User: The target is a bacterial daunorubicin C-13 ketoreductase.

Target sequence: MKKVFITGSTTGLGFLEAKKLIADGNEVVLHARNEKKAQAVMQKLPGAKGIVVGDLSSMTDLKNIAQEVNDFGTFDSIIHNAGVYSNDQKTIFKVNVLAPYVLTALITKPKSLIYTSSGMHLGSHFTMDKIESGVNYSASKLLILLLTKAIARKWQIPSNAVDPGWVPTRMGGDGANDDLKLGYLTQVKLVEDNTDFSGKYFYHDNETHYDQRADDIKLQDELLQRLAEISDIQLP

Starting nanobody, numbered sequentially: DVQLQESGGGLVQAGGSLRLSCAASGSISSFSASGWWRQAPGKEREFVARISRGGYTRLADSVKGRFTISIDSAENTLALQMNRLKPEDTAVYYCFAISNGLYWGQGTQVTVSS

Predicted complex (target, then binder):
């Protein structure tokens, strides 16, 4: 039995991850952006331990989410599953990068961390001192991989990134097929299987190629410094 | 299994106040969250207020500044204090609890007349 927190768990891969983990006998705390989504998912997942509600683009909400998550005690795993794909580059930065950093900093250190990246991160471009004004999706997924590896290095706990691939996620609940399982099974295995993996990047249950900038310790530390400046929250 | 029972509904004139209570079969302090939703005739059920284990509250924009949610540990009840009531607050009010699942009360009618 593991205690697990999953962001963005009302639909898509986060919902499927939560459903599988609950079915396997784990304690799962969900996250929803708003109360309507929270009510809907709690009806669909009657075995969920609880749910926290808040908008990941809001710093006030992030602090409240972290407080509520901490009231459940120390987690075995946290899956930073939430993300957006849009043209609003400020929202992409806030949700895909800043929120995982802030929640990582404010939630009591779990035994394991899983972040969501994408193969689209390869070859992406960003300017570190301009990330607050916005980044595109591809850049955000490289930045989250940098965060993943920085945490793995600094905290001595498993910290891994997963590319779930492009899977149809509009279907929730029953009827998931083997192709859909490829999108969430890695995250489930990293939670349930006591592995020694840390600082790794996975695609469909396998370590895979990633942008070599993710291994640059100076770049990792620049990101941490910049996120701390933007949020006014230091990584403990 | 959590059983919930609302009380305190009734008829009140606009501008008035009511206090709803929700009794629970389990310890309210052990719930991850509890709160209220309401349903007006012909409308979808809508969120009103929640309170989490740590005491963090969230209210719908339509009731902020008028409603207060609280837990009475001595009585093991959830309360909704409703002030400056408006006719649009007329609805059946349902309490809910989240504790290894989502549970609902049967509802209590609140009617606000002009």
């Amino acid at each position: 039995m593991k205690k697990v927190f999953i962001t963005g768990s009302t639909t898509g891969l986060g919902f499927l991850e939560a459903k599988k983990l609950i079915a396997d006998g784990n304690e799962v705390v969900l996250h929803a952006r708003n109360e309507k989504k929270a009510q809907a998912v709690m009806q669909k997942l009657p075995g969920a331990k609880g749910i926290v509600v808040g908008d990941l683009s809001s710093m006030t909400d992030l602090k409240n989410i972290a407080q509520e998550v901490n009231d459940f005690g120390t987690f075995d795993s946290i899956i930073h599953n939430a993300g957006v794909y849009s043209n609003d580059q400020k929202t992409i930065f806030k949700v895909n990068v800043l929120a995982p950093y802030v929640l990582t900093a404010l939630i009591t250190k779990p035994k394991s961390l899983i972040y969501t990246s994408s193969g689209m991160h390869l070859g992406s471009h960003f300017t570190m001192d301009k990330i607050e004004s916005g980044v595109n999706y591809s850049a955000s997924k490289l930045l989250i991989l940098l965060l993943t590896k920085a945490i793995a290095r600094k905290w001595q706990i498993p910290s891994n990134a997963v590319d779930p691939g492009w899977v149809p996620t509009r279907m929730g609940g029953d009827g998931a097929n083997d192709d859909l399982k490829l999108g969430y099974l890695t995250q489930v295995k990293l939670v349930e299987d006591n592995t020694d993996f840390s600082g790794k990047y996975f695609y469909h249950d396998n370590e895979t190629h990633y942008d070599q900038r993710a291994d640059d310790i100076k770049l990792q530390d620049e990101l941490l410094q910049r996120l701390a400046e933007i949020s006014d929250i230091q990584l403990p | 299994d959590v059983q919930l029972q609302e009380s305190g509904g009734g008829l009140v004139q606009a501008g008035g106040s009511l206090r709803l209570s929700c009794a629970a079969s389990g310890s309210i302090s052990s719930f991850s969250a509890s709160g209220w939703w309401r349903q007006a005739p012909g409308k979808e059920r809508e969120f009103v207020a929640r309170i989490s284990r740590g005491g963090y509250t969230r209210l719908a924009d339509s009731v902020k500044g008028r409603f207060t949610i609280s837990i009475d540990s001595a009585e093991n009840t959830l309360a909704l204090q409703m002030n400056r009531l408006k006719p649009e607050d007329t609805a059946v009010y349902y309490c809910f609890a989240i504790s290894n699942g989502l549970y609902w009360g049967q509802g209590t009618q609140v009617t606000v007349s002009s």

Reply: Every structure and outcome here is a computed prediction, with no laboratory measurement behind it.

User: Take p.Gly54Arg and p.Arg58His in the nanobody's CDR2. Gly54's backbone hydrogen-bonds to target Asp71, while Arg58 forms salt bridges with target Glu35 and Asp61. Is this design predicted to bind less well than the parent sequence, our starting nanobody?

Reply: Yes, far less well. Arg54 gains a salt bridge to Asp71, and His58 hydrogen-bonds to Glu35 but loses Asp61. Either mutation could be responsible.

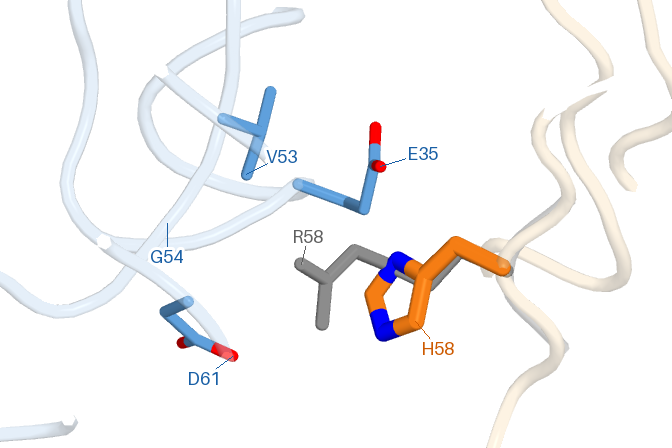
The p.Arg58His site near target Glu35, Val53 and Asp61, with the old side chain gray, the new one orange and target residues blue. Throughout, dashed lines are the polar contacts of just the one model drawn; some don't hold up in repeat predictions, and the text doesn't count them.

User: In CDR3, Asn100 makes a backbone hydrogen bond with target Lys49, and Leu102 rests on target Met42. Is predicted binding lost with p.Asn100Pro and p.Leu102Trp?

Reply: No, it's gained, and this becomes the parent sequence. Pro100 lies against Lys49, while Trp102 covers both Gln39 and Met42. The broad ring may bury more of that helix, and proline may stiffen the loop.

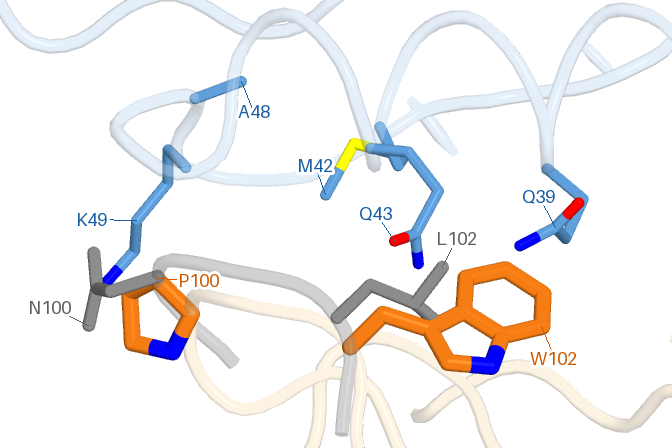
p.Asn100Pro and p.Leu102Trp beside target Gln39, Met42 and Lys49.

User: I'm considering ordering p.Gly54Asn with p.Arg58Gln, replacing the small glycine and the arginine paired with target Glu35 and Asp61. Is predicted binding better or worse?

Reply: Worse; it drops sharply, and no reliable binding arrangement emerges. The loop may need glycine's backbone freedom, though glutamine also removes a charge.

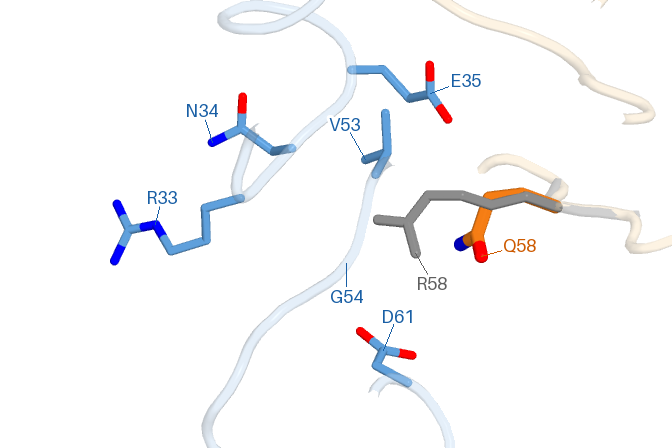
p.Arg58Gln overlaid on the parent's pose, near target Glu35 and Asp61.

User: CDR2's Arg53 only grazes target Asp71, while Arg58 has those salt bridges. Is p.Arg53Pro with p.Arg58Pro predicted to be better, worse or the same?

Reply: Better, and both are carried forward. Pro53 has no consistent partner and Pro58 just brushes Glu35, but nanobody Arg50 gains a salt bridge to target Glu68. The prolines may favor a loop shape allowing this. Arg58's salt bridges appear dispensable here.

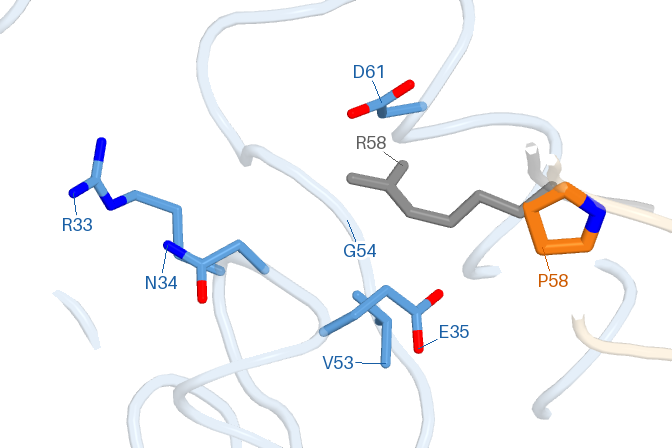
p.Arg58Pro near target Glu35, Val53 and Asp61.

User: CDR2's Arg50 now bridges target Glu35 and Glu68, and Pro100 leans on target Lys49. Does the model have p.Arg50Tyr with p.Pro100Ile binding less well than the parent sequence?

Reply: Yes, much less well, with no dependable placement on the target. Tyrosine cannot balance the glutamates' negative charge, a plausible cause, although isoleucine may contribute.

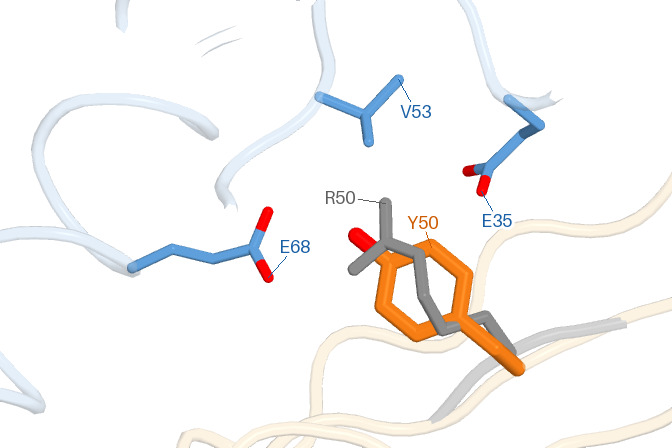
p.Arg50Tyr overlaid on the parent's pose, near target Glu35, Val53 and Glu68.

User: Pro58 skims target Glu35, and Trp102 covers target Gln39 and Met42. Is modelled binding lost with p.Pro58Trp and p.Trp102Phe?

Reply: Yes, it declines steeply. Trp58 reaches Glu35 and Asp61, and Phe102 keeps tryptophan's partners, so the contacts don't explain the drop.

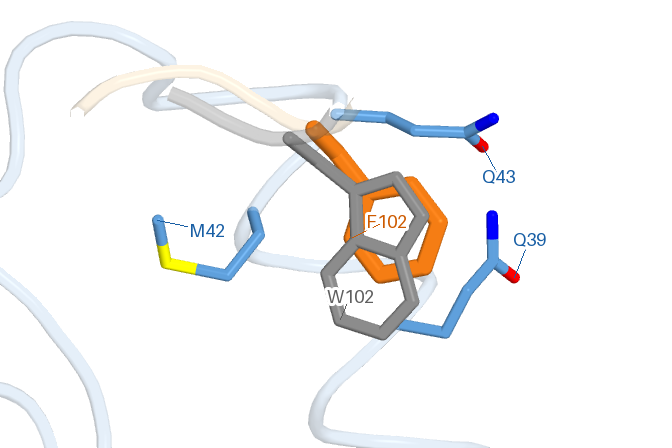
p.Trp102Phe beside target Gln39, Met42 and Gln43.

User: Suppose I order p.Ser52Lys with p.Trp102Ser. CDR2's Ser52 lightly touches target Glu68, and Trp102 sits on the Met42 helix. Should I expect better or worse binding?

Reply: Far worse. The nanobody docks differently, with Lys52 near target Asp179 and Ser102 against target Gly119 and His209. Losing the large ring may release the original site, or lysine may not fit there.

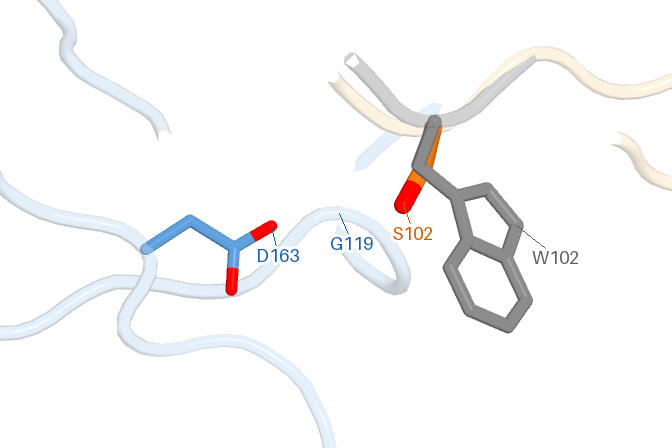
p.Trp102Ser near target Gly119 and Asp163, with the parent nanobody laid onto the new pose.

User: CDR2's Tyr56 hydrogen-bonds to target Asn64 and lies against Glu68, while Pro58 brushes Glu35. How does predicted binding compare for p.Tyr56Val with p.Pro58Thr?

Reply: It's worse. Val56 touches Asn64, Gln67 and Glu68 but loses the hydrogen bond, and Thr58 adds no contact. Tyrosine's polar-tipped ring may suit this polar helix better.

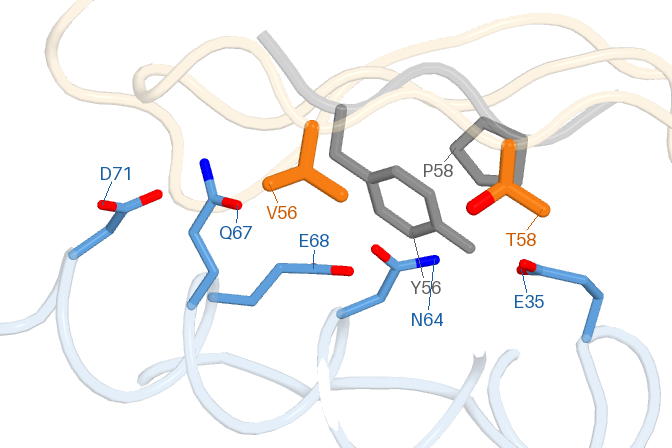
p.Tyr56Val and p.Pro58Thr with target Glu35, Asn64, Gln67 and Glu68.

User: Next are p.Pro58Tyr, at the edge of target Glu35, and p.Gly101Ser, where CDR3's backbone hydrogen-bonds to target Pro46. Is this design expected to bind less well?

Reply: Yes, far less well, and its position becomes uncertain. A side chain at 101 may disturb the close backbone approach, or tyrosine may be too bulky at 58.

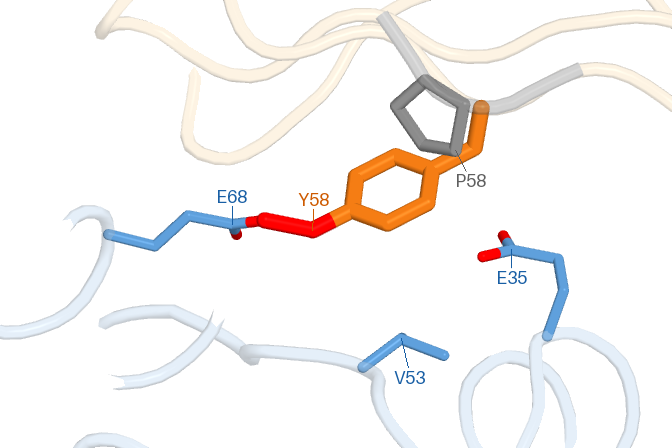
p.Pro58Tyr near target Glu35, Val53 and Glu68.

User: Is predicted binding lost with p.Arg50Leu and p.Pro58Gly? Arg50 pairs with both target glutamates and touches Val53; Pro58 makes little contact.

Reply: Yes, it falls heavily, leaving no trustworthy pose. Leucine could offer Val53 a nonpolar surface but cannot form salt bridges, and glycine may loosen the backbone.

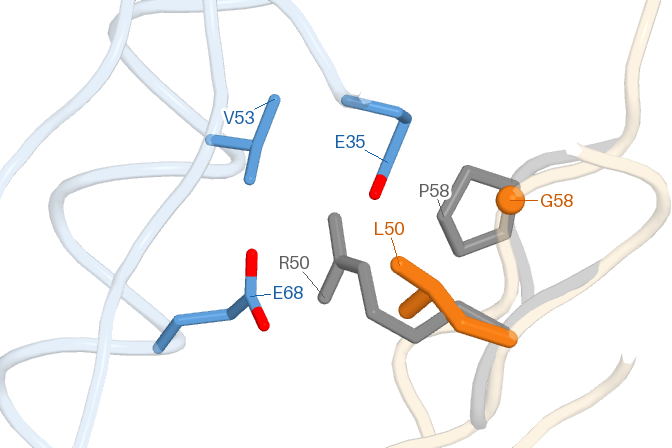
p.Arg50Leu and p.Pro58Gly overlaid on the parent's pose, near target Glu35, Val53 and Glu68.

User: I'm weighing an order of p.Pro100Val with p.Gly101Ala. Pro100 meets target Lys49, and Gly101 bonds to target Pro46's backbone. Better or worse predicted binding?

Reply: Much worse. Val100 only skims target residues 46 to 48, and Ala101 touches Pro46 without the hydrogen bond. The proline-glycine pair probably shapes CDR3 to match this target loop.

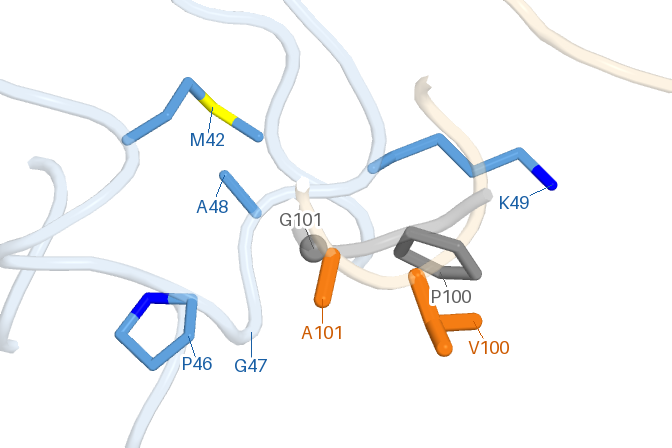
p.Pro100Val and p.Gly101Ala against target Pro46, Gly47, Ala48 and Lys49.

User: Where does the prediction place p.Arg50Met with p.Gly54Asp? Arg50 links target Glu35 and Glu68, and Gly54 grazes target Asp71.

Reply: Far below the parent sequence, with no convincing complex. Removing a positive charge and adding a negative one probably both work against this acidic surface.

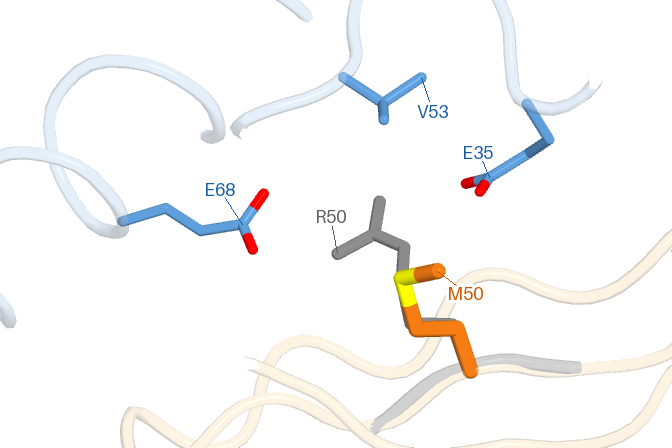
p.Arg50Met overlaid on the parent's pose, near target Glu35, Val53 and Glu68.

User: CDR1's Ser32 rests on target Phe72, and Tyr56 on target Asn64 and Glu68. Is p.Ser32Gly with p.Tyr56Arg modelled to bind less well?

Reply: Yes, by a wide margin. Gly32 hardly reaches Phe72, while Arg56 shifts to Gln67 and forms a salt bridge with Asp71. The new charge pair apparently cannot replace the packing lost.

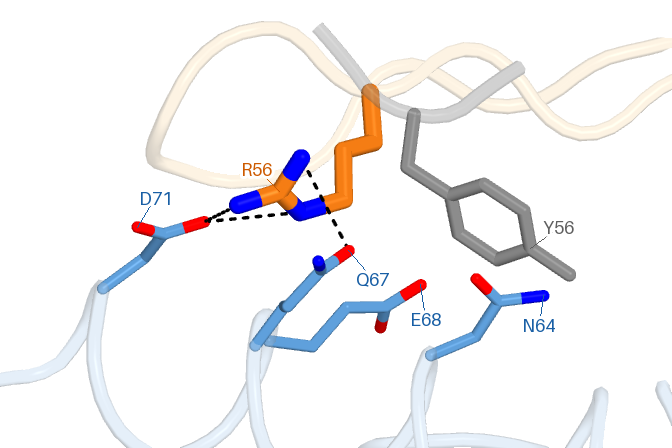
p.Tyr56Arg beside target Asn64, Gln67, Glu68 and Asp71.

User: Gly54 skirts target Asp71, and CDR3's Ile98 presses on target Met42. Is predicted binding lost with p.Gly54Arg and p.Ile98Val?

Reply: Yes, it declines. Arg54 again pairs with Asp71, but the shorter Val98 scarcely reaches Met42. Looser nonpolar packing, the loss of glycine, or both could explain it.

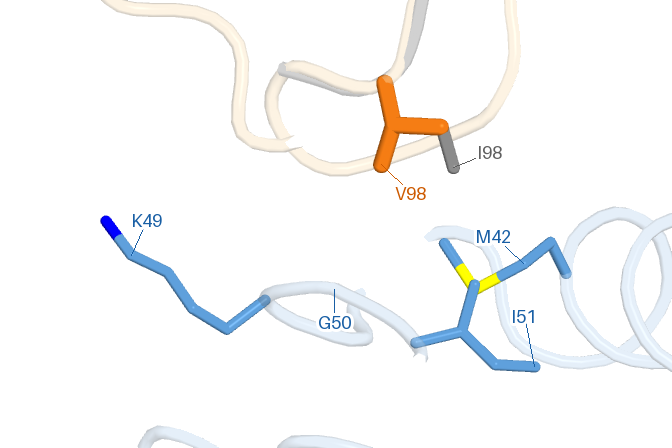
p.Ile98Val near target Met42, Lys49, Gly50 and Ile51.

User: What if I order p.Ser32Thr with p.Arg50Asn, changing the contacts with target Phe72 and the two glutamates? Is expected binding better or worse?

Reply: Far worse, without a credible docking position. Asparagine is polar, but probably too short to span the glutamates, and it is uncharged. Threonine's share is unknown.

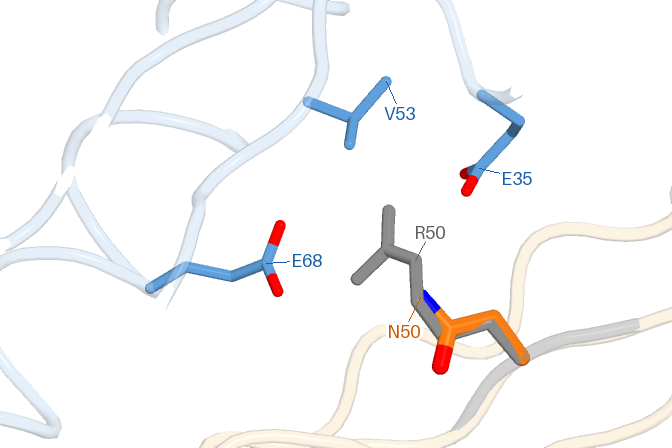
p.Arg50Asn overlaid on the parent's pose, near target Glu35, Val53 and Glu68.

User: Tyr56 lies on target Asn64 and Glu68, and Trp102 on target Gln39 and Met42. Is p.Tyr56Leu with p.Trp102Asn computed to be better, worse or the same?

Reply: Much worse. Leu56 stays on its helix without the Asn64 hydrogen bond, and Asn102 bonds to Met42's backbone but loses Gln39. Smaller side chains probably cover these helices less effectively than aromatic rings.

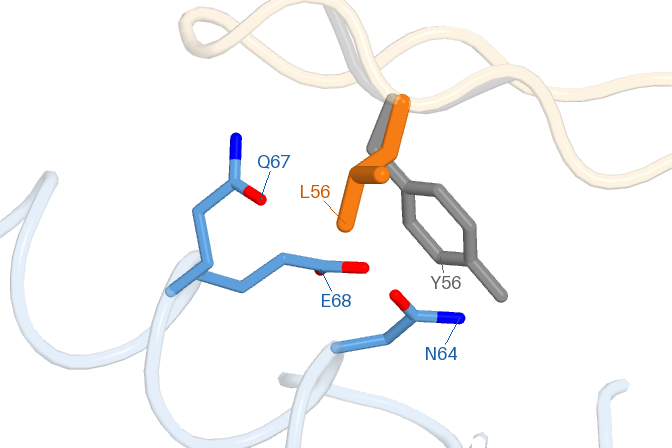
p.Tyr56Leu beside target Asn64, Gln67 and Glu68.

User: CDR1's Ala33 has no regular partner, and Pro58 brushes target Glu35. Is p.Ala33Gln with p.Pro58Lys predicted to bind less well than the parent sequence?

Reply: No, it binds better in the prediction, and both mutations are kept. Gln33 hydrogen-bonds to target Glu68 and the backbone of Ile51, and nestles against Ile51 and Phe72. Lys58 forms a salt bridge with Glu35, though Tyr56 leaves Asn64. Filling unused space and restoring a positive charge may both help.

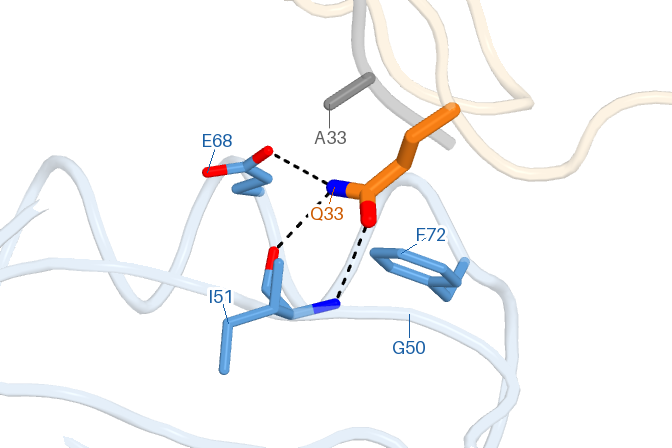
p.Ala33Gln among target Gly50, Ile51, Glu68 and Phe72.

User: Which design is best overall?

Reply: That last one, predicted to bind far better than the start, with a confidently modelled interface. It carries p.Ala33Gln, p.Arg53Pro, p.Arg58Lys, p.Asn100Pro and p.Leu102Trp.

Final sequence: DVQLQESGGGLVQAGGSLRLSCAASGSISSFSQSGWWRQAPGKEREFVARISPGGYTKLADSVKGRFTISIDSAENTLALQMNRLKPEDTAVYYCFAISPGWYWGQGTQVTVSS

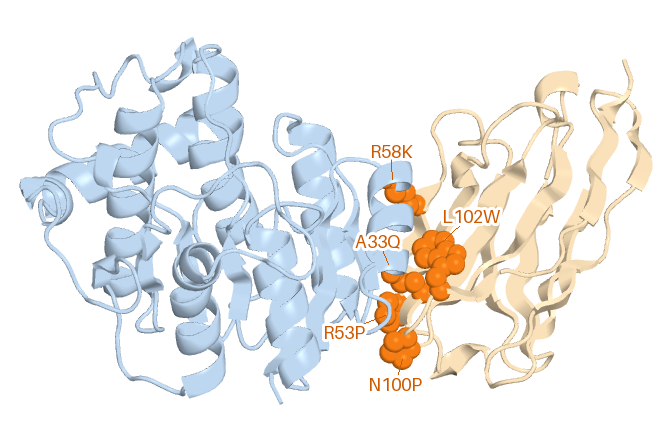
The final complex, with the target pale blue, the nanobody pale orange and side chains that differ from the start as orange spheres.

User: What does this target want from a binder?

Reply: The mutations come in pairs, so individual roles are inferred. The predictions favor positive charge facing the target's glutamates: nanobody Arg50 between Glu35 and Glu68, supported by Lys58. They favor broad packing on the target's Gln39 and Met42 helix, from Trp102 and Ile98, with framework Trp37, Phe47 and Trp104 alongside.

On the target's Glu68 to Phe72 stretch, they favor Gln33's long polar side chain, Tyr56's ring, and Pro53 with Gly54, whose backbone bonds to Asp71. Pro100 and Gly101 suit the target loop around Pro46.

They disfavor designs that neutralize Arg50, replace Gly54 or Gly101, or swap out Tyr56 or Trp102. A new salt bridge to Asp71 is not enough to make up for such changes.